User: What is the target?

Model: It is a LexA family protein from Streptomyces, possibly just one domain of it.

User: Here are the sequences.

Target: MVRSKHDYLTANQQQLLRGIRQWIAEHGEAPTVKELTECGPLNSQSSVHYQLRELEAKGAIVRERYTARGIRLR

Starting minibinder, 93 residues: SYLDDLEDLLDEIKKKKNSEDNEEFNAKRGSYSKRVIKLIRAVASSSSSGSSSSREALRLLRIALDRSTADPREFDPFAVYDALEDALDALEA

Computed backbone of the complex, before any changes:
Amino acid sequence: MVRSKHDYLTANQQQLLRGIRQWIAEHGEAPTVKELTECGPLNSQSSVHYQLRELEAKGAIVRERYTARGIRLR
Amino acid sequence: SYLDDLEDLLDEIKKKKNSEDNEEFNAKRGSYSKRVIKLIRAVASSSSSGSSSSREALRLLRIALDRSTADPREFDPFAVYDALEDALDALEA
Repeated sequence: MVRSKHDYLTANQQQLLRGIRQWIAEHGEAPTVKELTECGPLNSQSSVHYQLRELEAKGAIVRERYTARGIRLR
Repeated sequence: SYLDDLEDLLDEIKKKKNSEDNEEFNAKRGSYSKRVIKLIRAVASSSSSGSSSSREALRLLRIALDRSTADPREFDPFAVYDALEDALDALEA
């Protein structure tokens, strides 16, 4: 089954989540907010940070607090 | 007071943490680190330094200090801000 269980996410949130997955697959570690800003469709760290909080609130990711590479996939 | 100093530091960092390339924050990192060290010393020497609130605040201030001096590849100004904000909350609890 390939259908995403994240259909409740906005298009930008789905795109950010895909970017996180690709980064981890390519680099073996979580991306920073700065690295996601450089890669993704969002053009500011504040926008990325906000969307990461939304992804966490919706249960799509987990984040370690106060940690630059604290994003974890569930 | 050190609470006023912490609030002033948070206000200044709030303006800088939103920089797209972190340059504004990076230019001030040394100043921020020194101010966090002063805050740690002040909290540690206060009359309530043994309380659970003070111990939690000291833990968070030390995290903020570590993150403010992090390697550029690991640097995240939101980590510094969040740790300082939570430290203030702990001291005001």

Where does the binder sit?

Model: All structures and binding effects here are computed predictions, not measurements. The site spans the target's helical Val33, Gln45, Ser46 and His49 and a loop carrying Tyr66 to Arg69. Binder Phe78 rests on the helical group, while binder helices 3 and 4 surround Tyr66.

User: What does the first trial, p.Ser49Ala/p.Ala79Val, do to the binder?

Model: Predicted affinity is about unchanged. Binder loop position 49 has no steady target contact either way. In helix 4, Val79 keeps alanine's packing on target Tyr66 and adds Thr67, without a net benefit. The starting sequence remains the working design.

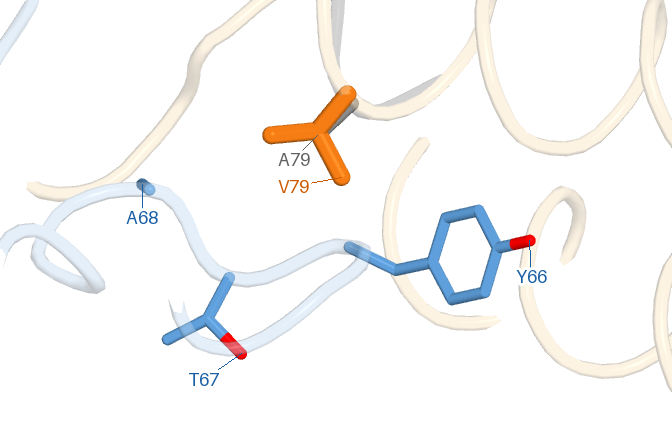
Replacement p.Ala79Val near target Tyr66, Thr67 and Ala68, with the old side chain gray, the new one orange and target residues blue. The close-ups each come from a single predicted structure, whose polar contacts are dashed; the discussion ignores those that don't recur across predictions.

User: And p.Glu74Leu/p.Asp76Gln, in the loop before helix 4?

Model: Predicted affinity decreases, and the variant cannot be placed reliably. Binder Glu74 had a salt bridge with target Arg69, and Asp76 lay against target Ala68. Removing both negative charges may matter, but their effects cannot be separated.

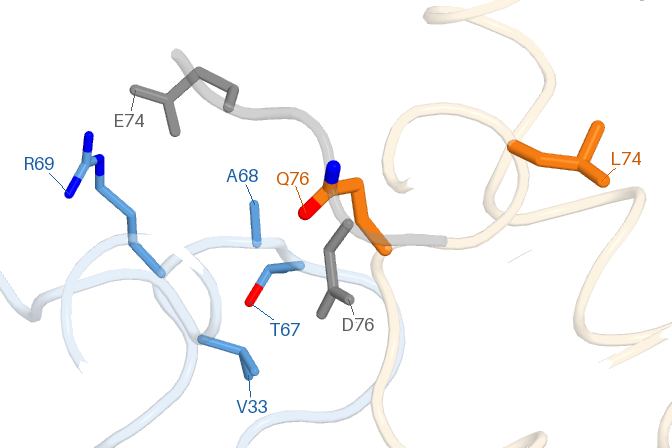
Replacements p.Glu74Leu/p.Asp76Gln near target Val33, Thr67, Ala68 and Arg69.

User: What about p.Asn22Thr/p.Pro77Glu, in helices 2 and 4?

Model: Predicted affinity increases greatly. Binder position 22 gives up its hydrogen bond to target Gln45, which Glu77 only grazes and Pro77 did not steadily touch. The pose shifts: binder Asp76 now packs against target Val33 and hydrogen-bonds to its backbone, and binder Ala79 reaches target Thr67. This reseating may explain the gain, though neither replacement can be credited alone. Both enter the working design.

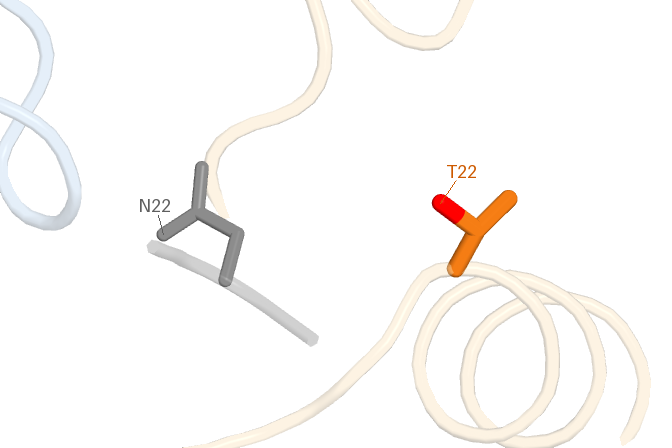
Replacement p.Asn22Thr, with the old binder laid onto the new pose and no target residue close enough to draw.

User: How does p.Lys28Arg, in helix 2, fare?

Model: It increases predicted affinity and is kept. Neither side chain steadily touches the target, although binder Lys16 now lies against target Ser44. Any effect is presumably indirect.

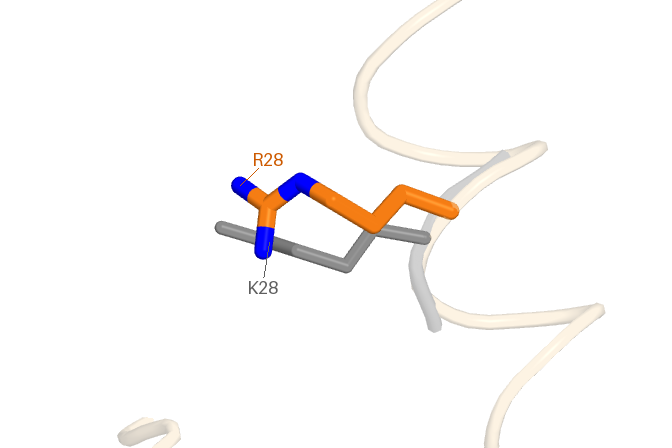
Replacement p.Lys28Arg, with no target residue close enough to draw.

User: What happens with p.Asp82Tyr, in helix 4?

Model: A large decrease in affinity is predicted. In the working design, binder Asp82 hydrogen-bonds to target His49 and forms salt bridges with Arg53 and Arg63. Tyrosine hydrogen-bonds to Arg63 and packs on the Tyr66 loop, but cannot supply the charge. The pose moves, and binder Phe78 leaves target Gln45 and Ser46. A small acid probably suits this positive patch better.

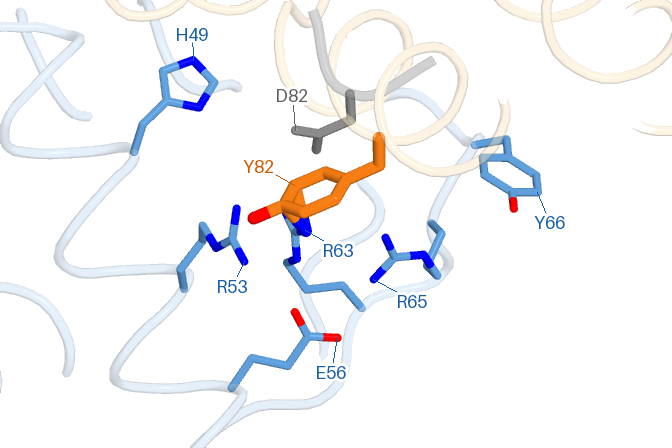
Replacement p.Asp82Tyr near target His49, Arg53, Arg63 and Tyr66.

User: And p.Phe78Tyr, in the same helix?

Model: Predicted affinity decreases. Like phenylalanine, Tyr78 packs against target Val33, Gln45, Ser46 and His49, while binder Lys16 loses target Ser44. The added hydroxyl finds no hydrogen bond to the target, so partly burying it may be costly.

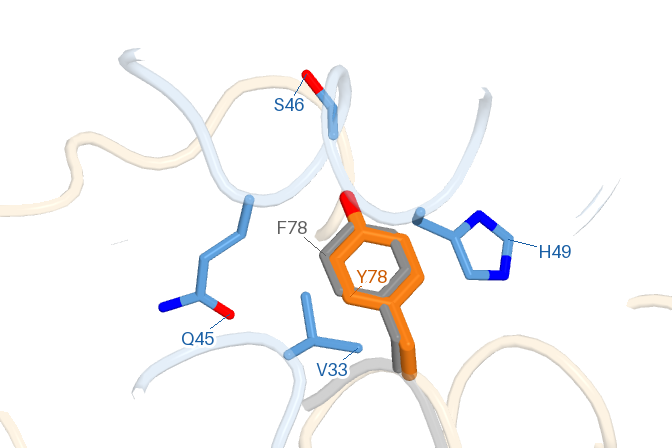
Replacement p.Phe78Tyr near target Val33, Gln45, Ser46 and His49.

User: What about p.Phe78Gln?

Model: The decrease in predicted affinity is large, and no dependable pose emerges. Glutamine is polar and flexible, lacking the flat face that covered the target's Val33 and His49. Together with the tyrosine result, this suggests a need for a nonpolar ring.

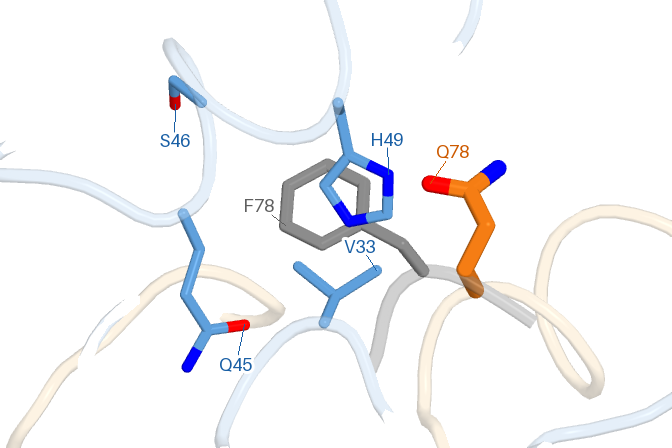
Replacement p.Phe78Gln near target Val33, Gln45, Ser46 and His49.

User: What does p.Asp76Ala do in the neighboring loop?

Model: Predicted affinity decreases sharply, leaving the binder's placement uncertain. Binder Asp76 touched target Thr32, Val33 and Ala68 and hydrogen-bonded to the Val33 backbone. Alanine's methyl group cannot accept a hydrogen bond, so an anchor is probably lost.

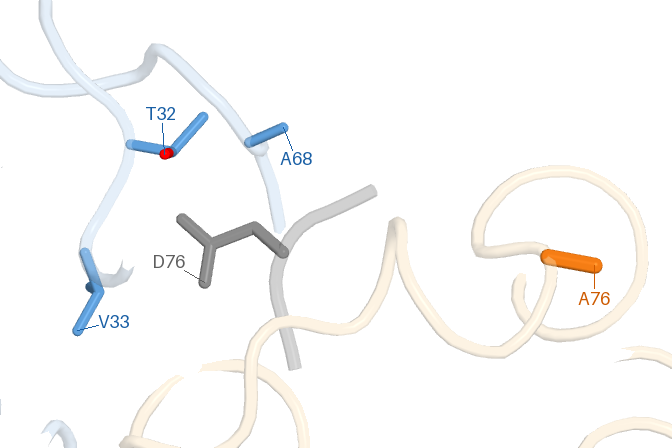
Replacement p.Asp76Ala near target Thr32, Val33 and Ala68, laid onto the working design's pose.

User: How about p.Ala79Val on its own?

Model: Predicted affinity increases, so Val79 joins the working design. It touches target Tyr66 and Thr67 as alanine did, perhaps filling the space more snugly. Binder Arg73 also gains a salt bridge with target Glu29, while binder Asp76 leaves target Ala68. The neutral first trial had a different background and a second replacement, either of which could explain the difference.

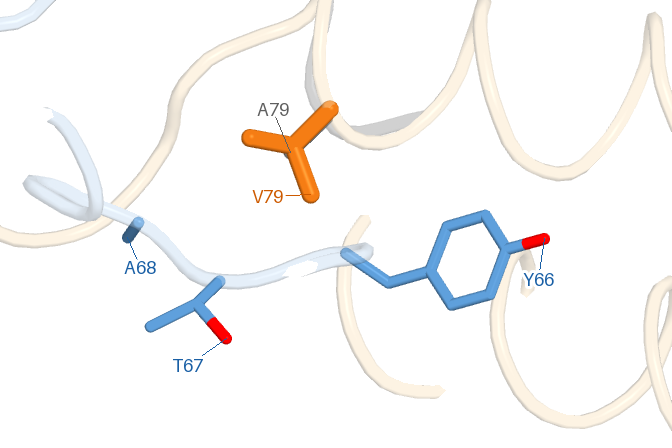
Replacement p.Ala79Val near target Tyr66, Thr67 and Ala68.

User: And p.Glu74Leu/p.Glu85Asp, in the loop and helix 4?

Model: Together they greatly decrease predicted affinity. Binder Leu74 loses the salt bridge to target Arg69, and the shorter Asp85 only brushes target Arg53, which glutamate had paired with. The pose shifts, taking binder Leu60 and Ile63 off target Tyr66. Either replacement, or both, could be responsible.

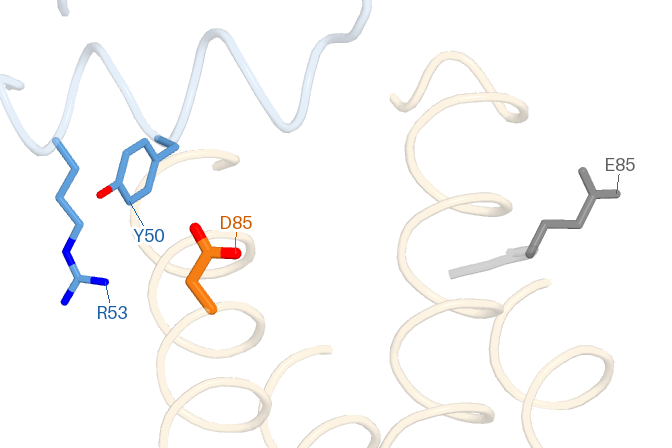
Replacement p.Glu85Asp near target Tyr50 and Arg53, with the old binder laid onto the new pose.

User: What comes of p.Val79His?

Model: Affinity is predicted to decrease substantially. Histidine retains the packing on target Tyr66 and Thr67 and adds a hydrogen bond to the Thr67 backbone. However, binder Arg67 loses its bond to the Tyr66 backbone, and binder Arg73 its bridge to target Glu29. The larger, polar ring may disturb the surrounding fit.

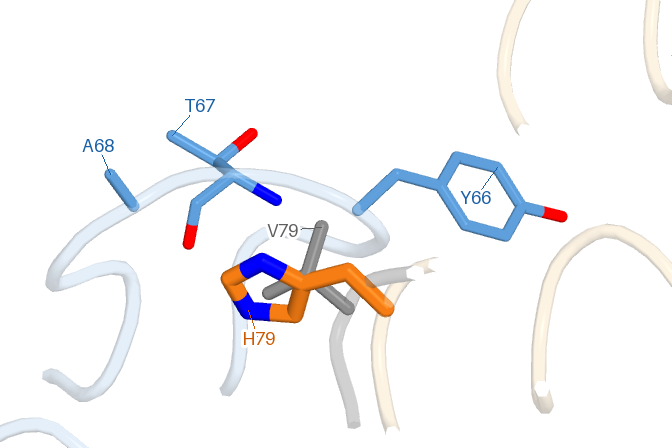
Replacement p.Val79His near target Tyr66, Thr67 and Ala68.

User: What about p.Lys16Leu, in an early binder loop?

Model: It brings a large decrease in predicted affinity. Lysine lay against target Ser44, whereas leucine makes no lasting contact. The pose shifts, separating binder Asp76 from target Thr32 and binder Arg73 from target Glu29. A long, charged side chain may suit this polar edge better.

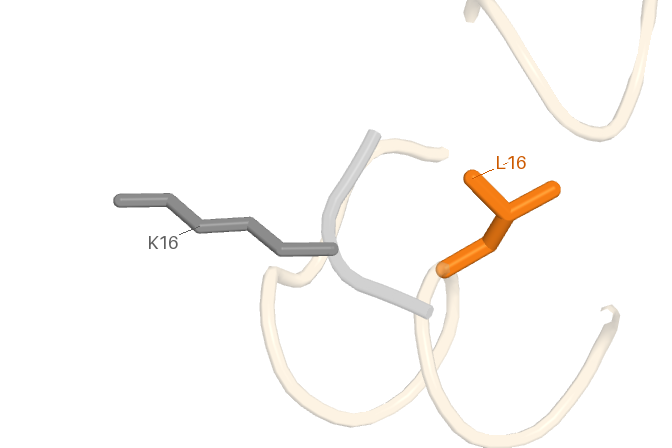
Replacement p.Lys16Leu, with the old binder laid onto the new pose and no target residue close enough to draw.

User: And p.Arg59Phe, in helix 3?

Model: Predicted affinity decreases. Neither residue has a steady target contact, and although binder Lys16 loses target Ser44, the contacts offer no clear explanation.

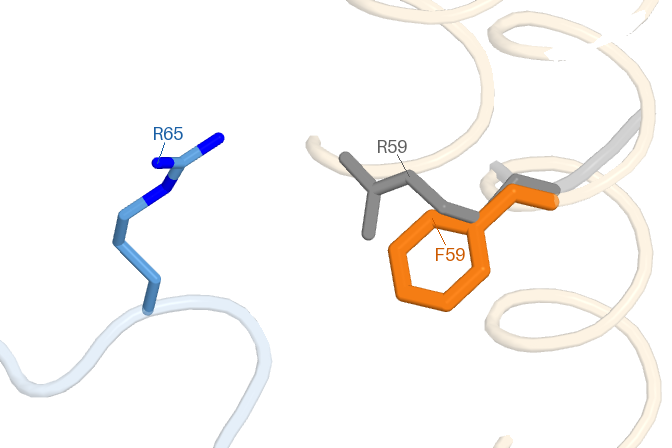
Replacement p.Arg59Phe near target Arg65.

User: How does p.Asp82Thr compare with the working design?

Model: It decreases predicted affinity. Threonine still packs against target Tyr66 but loses the hydrogen bond to His49 and the salt bridges to Arg53 and Arg63. Since both small and large neutral replacements fall short, the negative charge appears important.

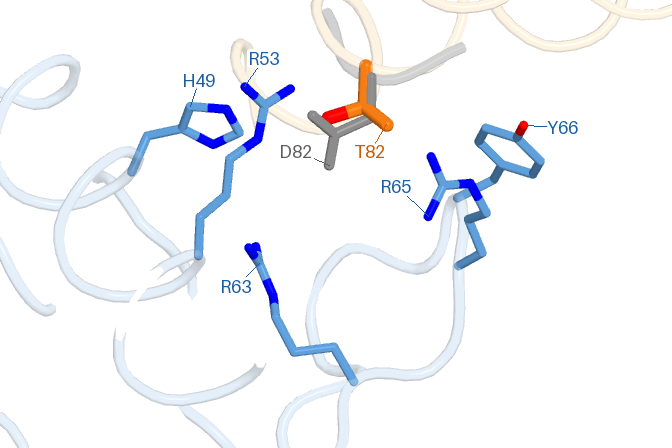
Replacement p.Asp82Thr near target His49, Arg53, Arg63 and Tyr66.

User: What does p.Leu60Met do in helix 3?

Model: Predicted affinity decreases steeply, with no trustworthy pose. Binder Leu60 packed against target Tyr66. Methionine is also hydrophobic, so leucine's branched, less flexible shape may be what counts.

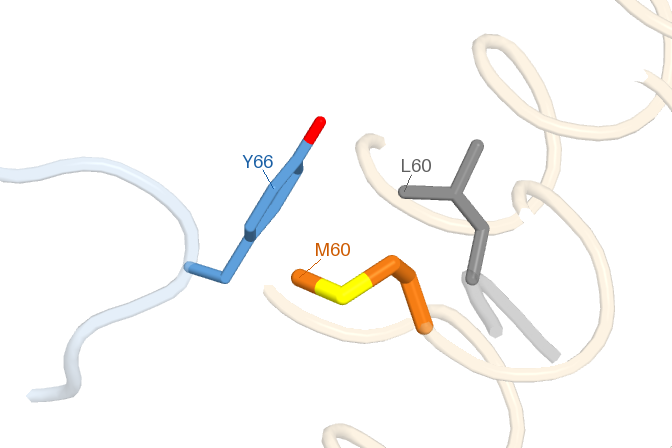
Replacement p.Leu60Met near target Tyr66, laid onto the working design's pose.

User: And p.Glu77Pro/p.Val79Asp, both in helix 4?

Model: The pair causes a large decrease in predicted affinity. Binder Pro77 loses the glancing touch on target Gln45, and Asp79 keeps target Tyr66 but not Thr67. The pose shifts, and binder Arg73 loses its bonds to target Glu29 and Arg69. A charge may be unwelcome at position 79, but the restored proline could also contribute.

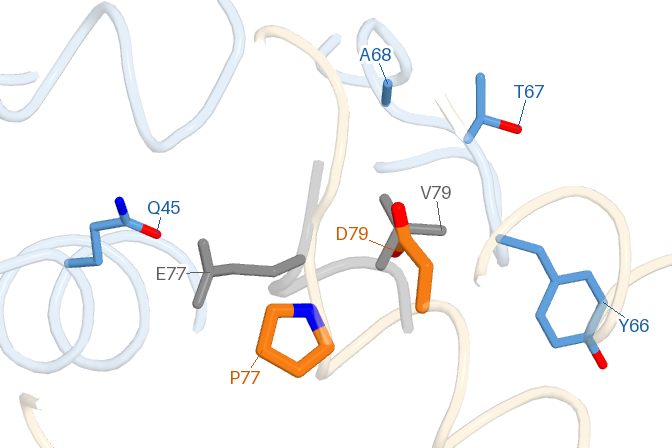
Replacements p.Glu77Pro/p.Val79Asp near target Gln45, Tyr66, Thr67 and Ala68.

User: What about p.Arg73Met, in the loop before helix 4?

Model: Predicted affinity holds about steady, so the working design stays. Methionine keeps the backbone hydrogen bond to target Arg69. It loses the salt bridge to target Glu29 but also removes a positive charge beside Arg69, and these effects may cancel.

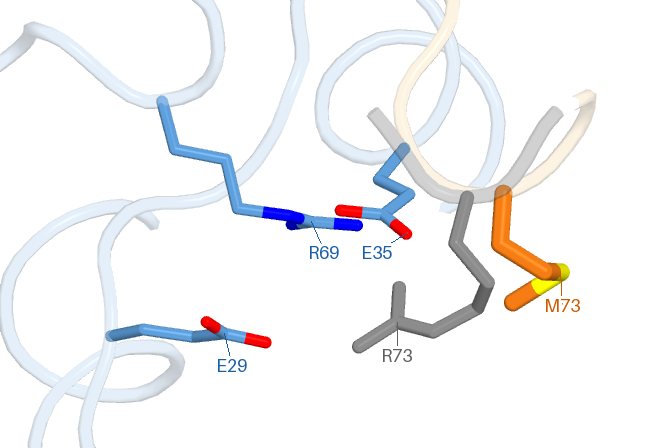
Replacement p.Arg73Met near target Glu29, Glu35 and Arg69.

User: And p.Phe75Tyr, in that same loop?

Model: There is little change in predicted affinity, and it is not adopted. Either ring only skims target Thr32, which probably leaves room for the hydroxyl.

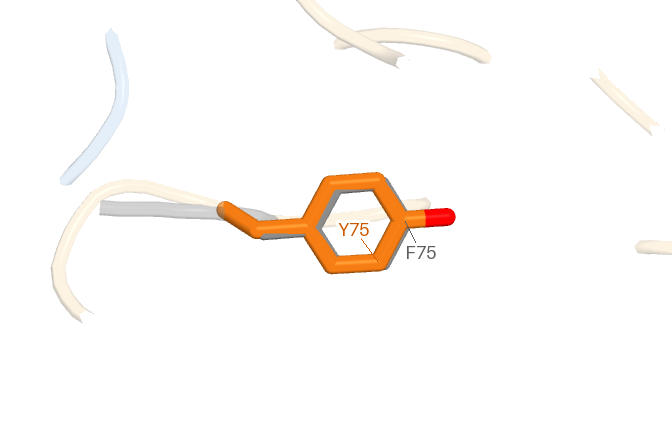
Replacement p.Phe75Tyr, with no target residue close enough to draw.

User: What happens with p.Arg73Phe?

Model: Predicted affinity is essentially unchanged. Phenylalanine trades the salt bridge for packing against target Glu29 and Arg69 and keeps the backbone hydrogen bond, while binder Glu74 loses its bridge to Arg69. As with methionine, the side chain's identity seems to matter little.

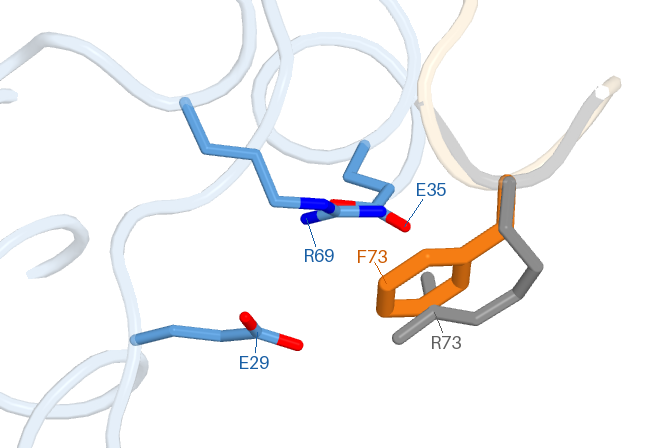
Replacement p.Arg73Phe near target Glu29, Glu35 and Arg69.

User: Which design is best overall?

Model: The one carrying p.Asn22Thr/p.Lys28Arg/p.Pro77Glu/p.Ala79Val. Its predicted affinity is far above the starting design's, and its interface is modeled with confidence.

Final sequence: SYLDDLEDLLDEIKKKKNSEDTEEFNARRGSYSKRVIKLIRAVASSSSSGSSSSREALRLLRIALDRSTADPREFDEFVVYDALEDALDALEA

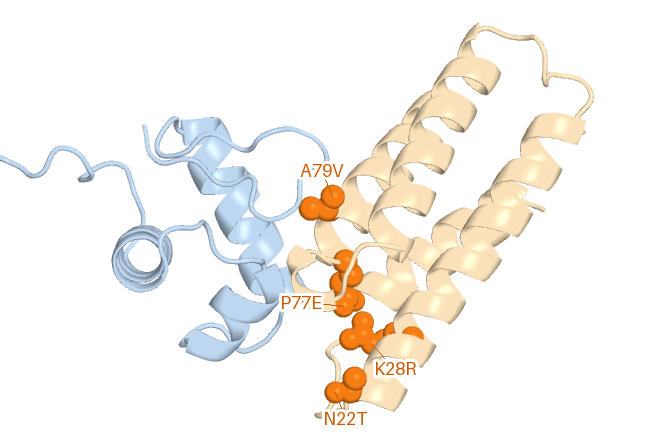
The final complex, with the target pale blue, the binder pale orange and side chains that differ from the start as orange spheres.

User: So what does this target want from a binder?

Model: The predictions favor close nonpolar packing combined with well-placed acids. Binder Phe78 supplies a nonpolar ring against target Val33 and His49. Branched Leu60 and compact Val79 fit against target Tyr66, supported by binder Ile63, Arg67, Ala83 and Asp86, which were not varied. Binder Asp76 bonds to the target's Val33 backbone, and Asp82 engages its His49, Arg53 and Arg63. Binder Glu74 and Glu85 also pair with target arginines, though neither was changed alone.

The predictions also favor keeping binder Lys16, Arg28, Arg59 and the Thr22 and Glu77 pair, while positions 73 and 75 tolerate the replacements tried. They argue against removing the acids at 76 and 82, adding polarity at 78, putting a bulky polar group at 79, or giving up leucine's branched shape at 60.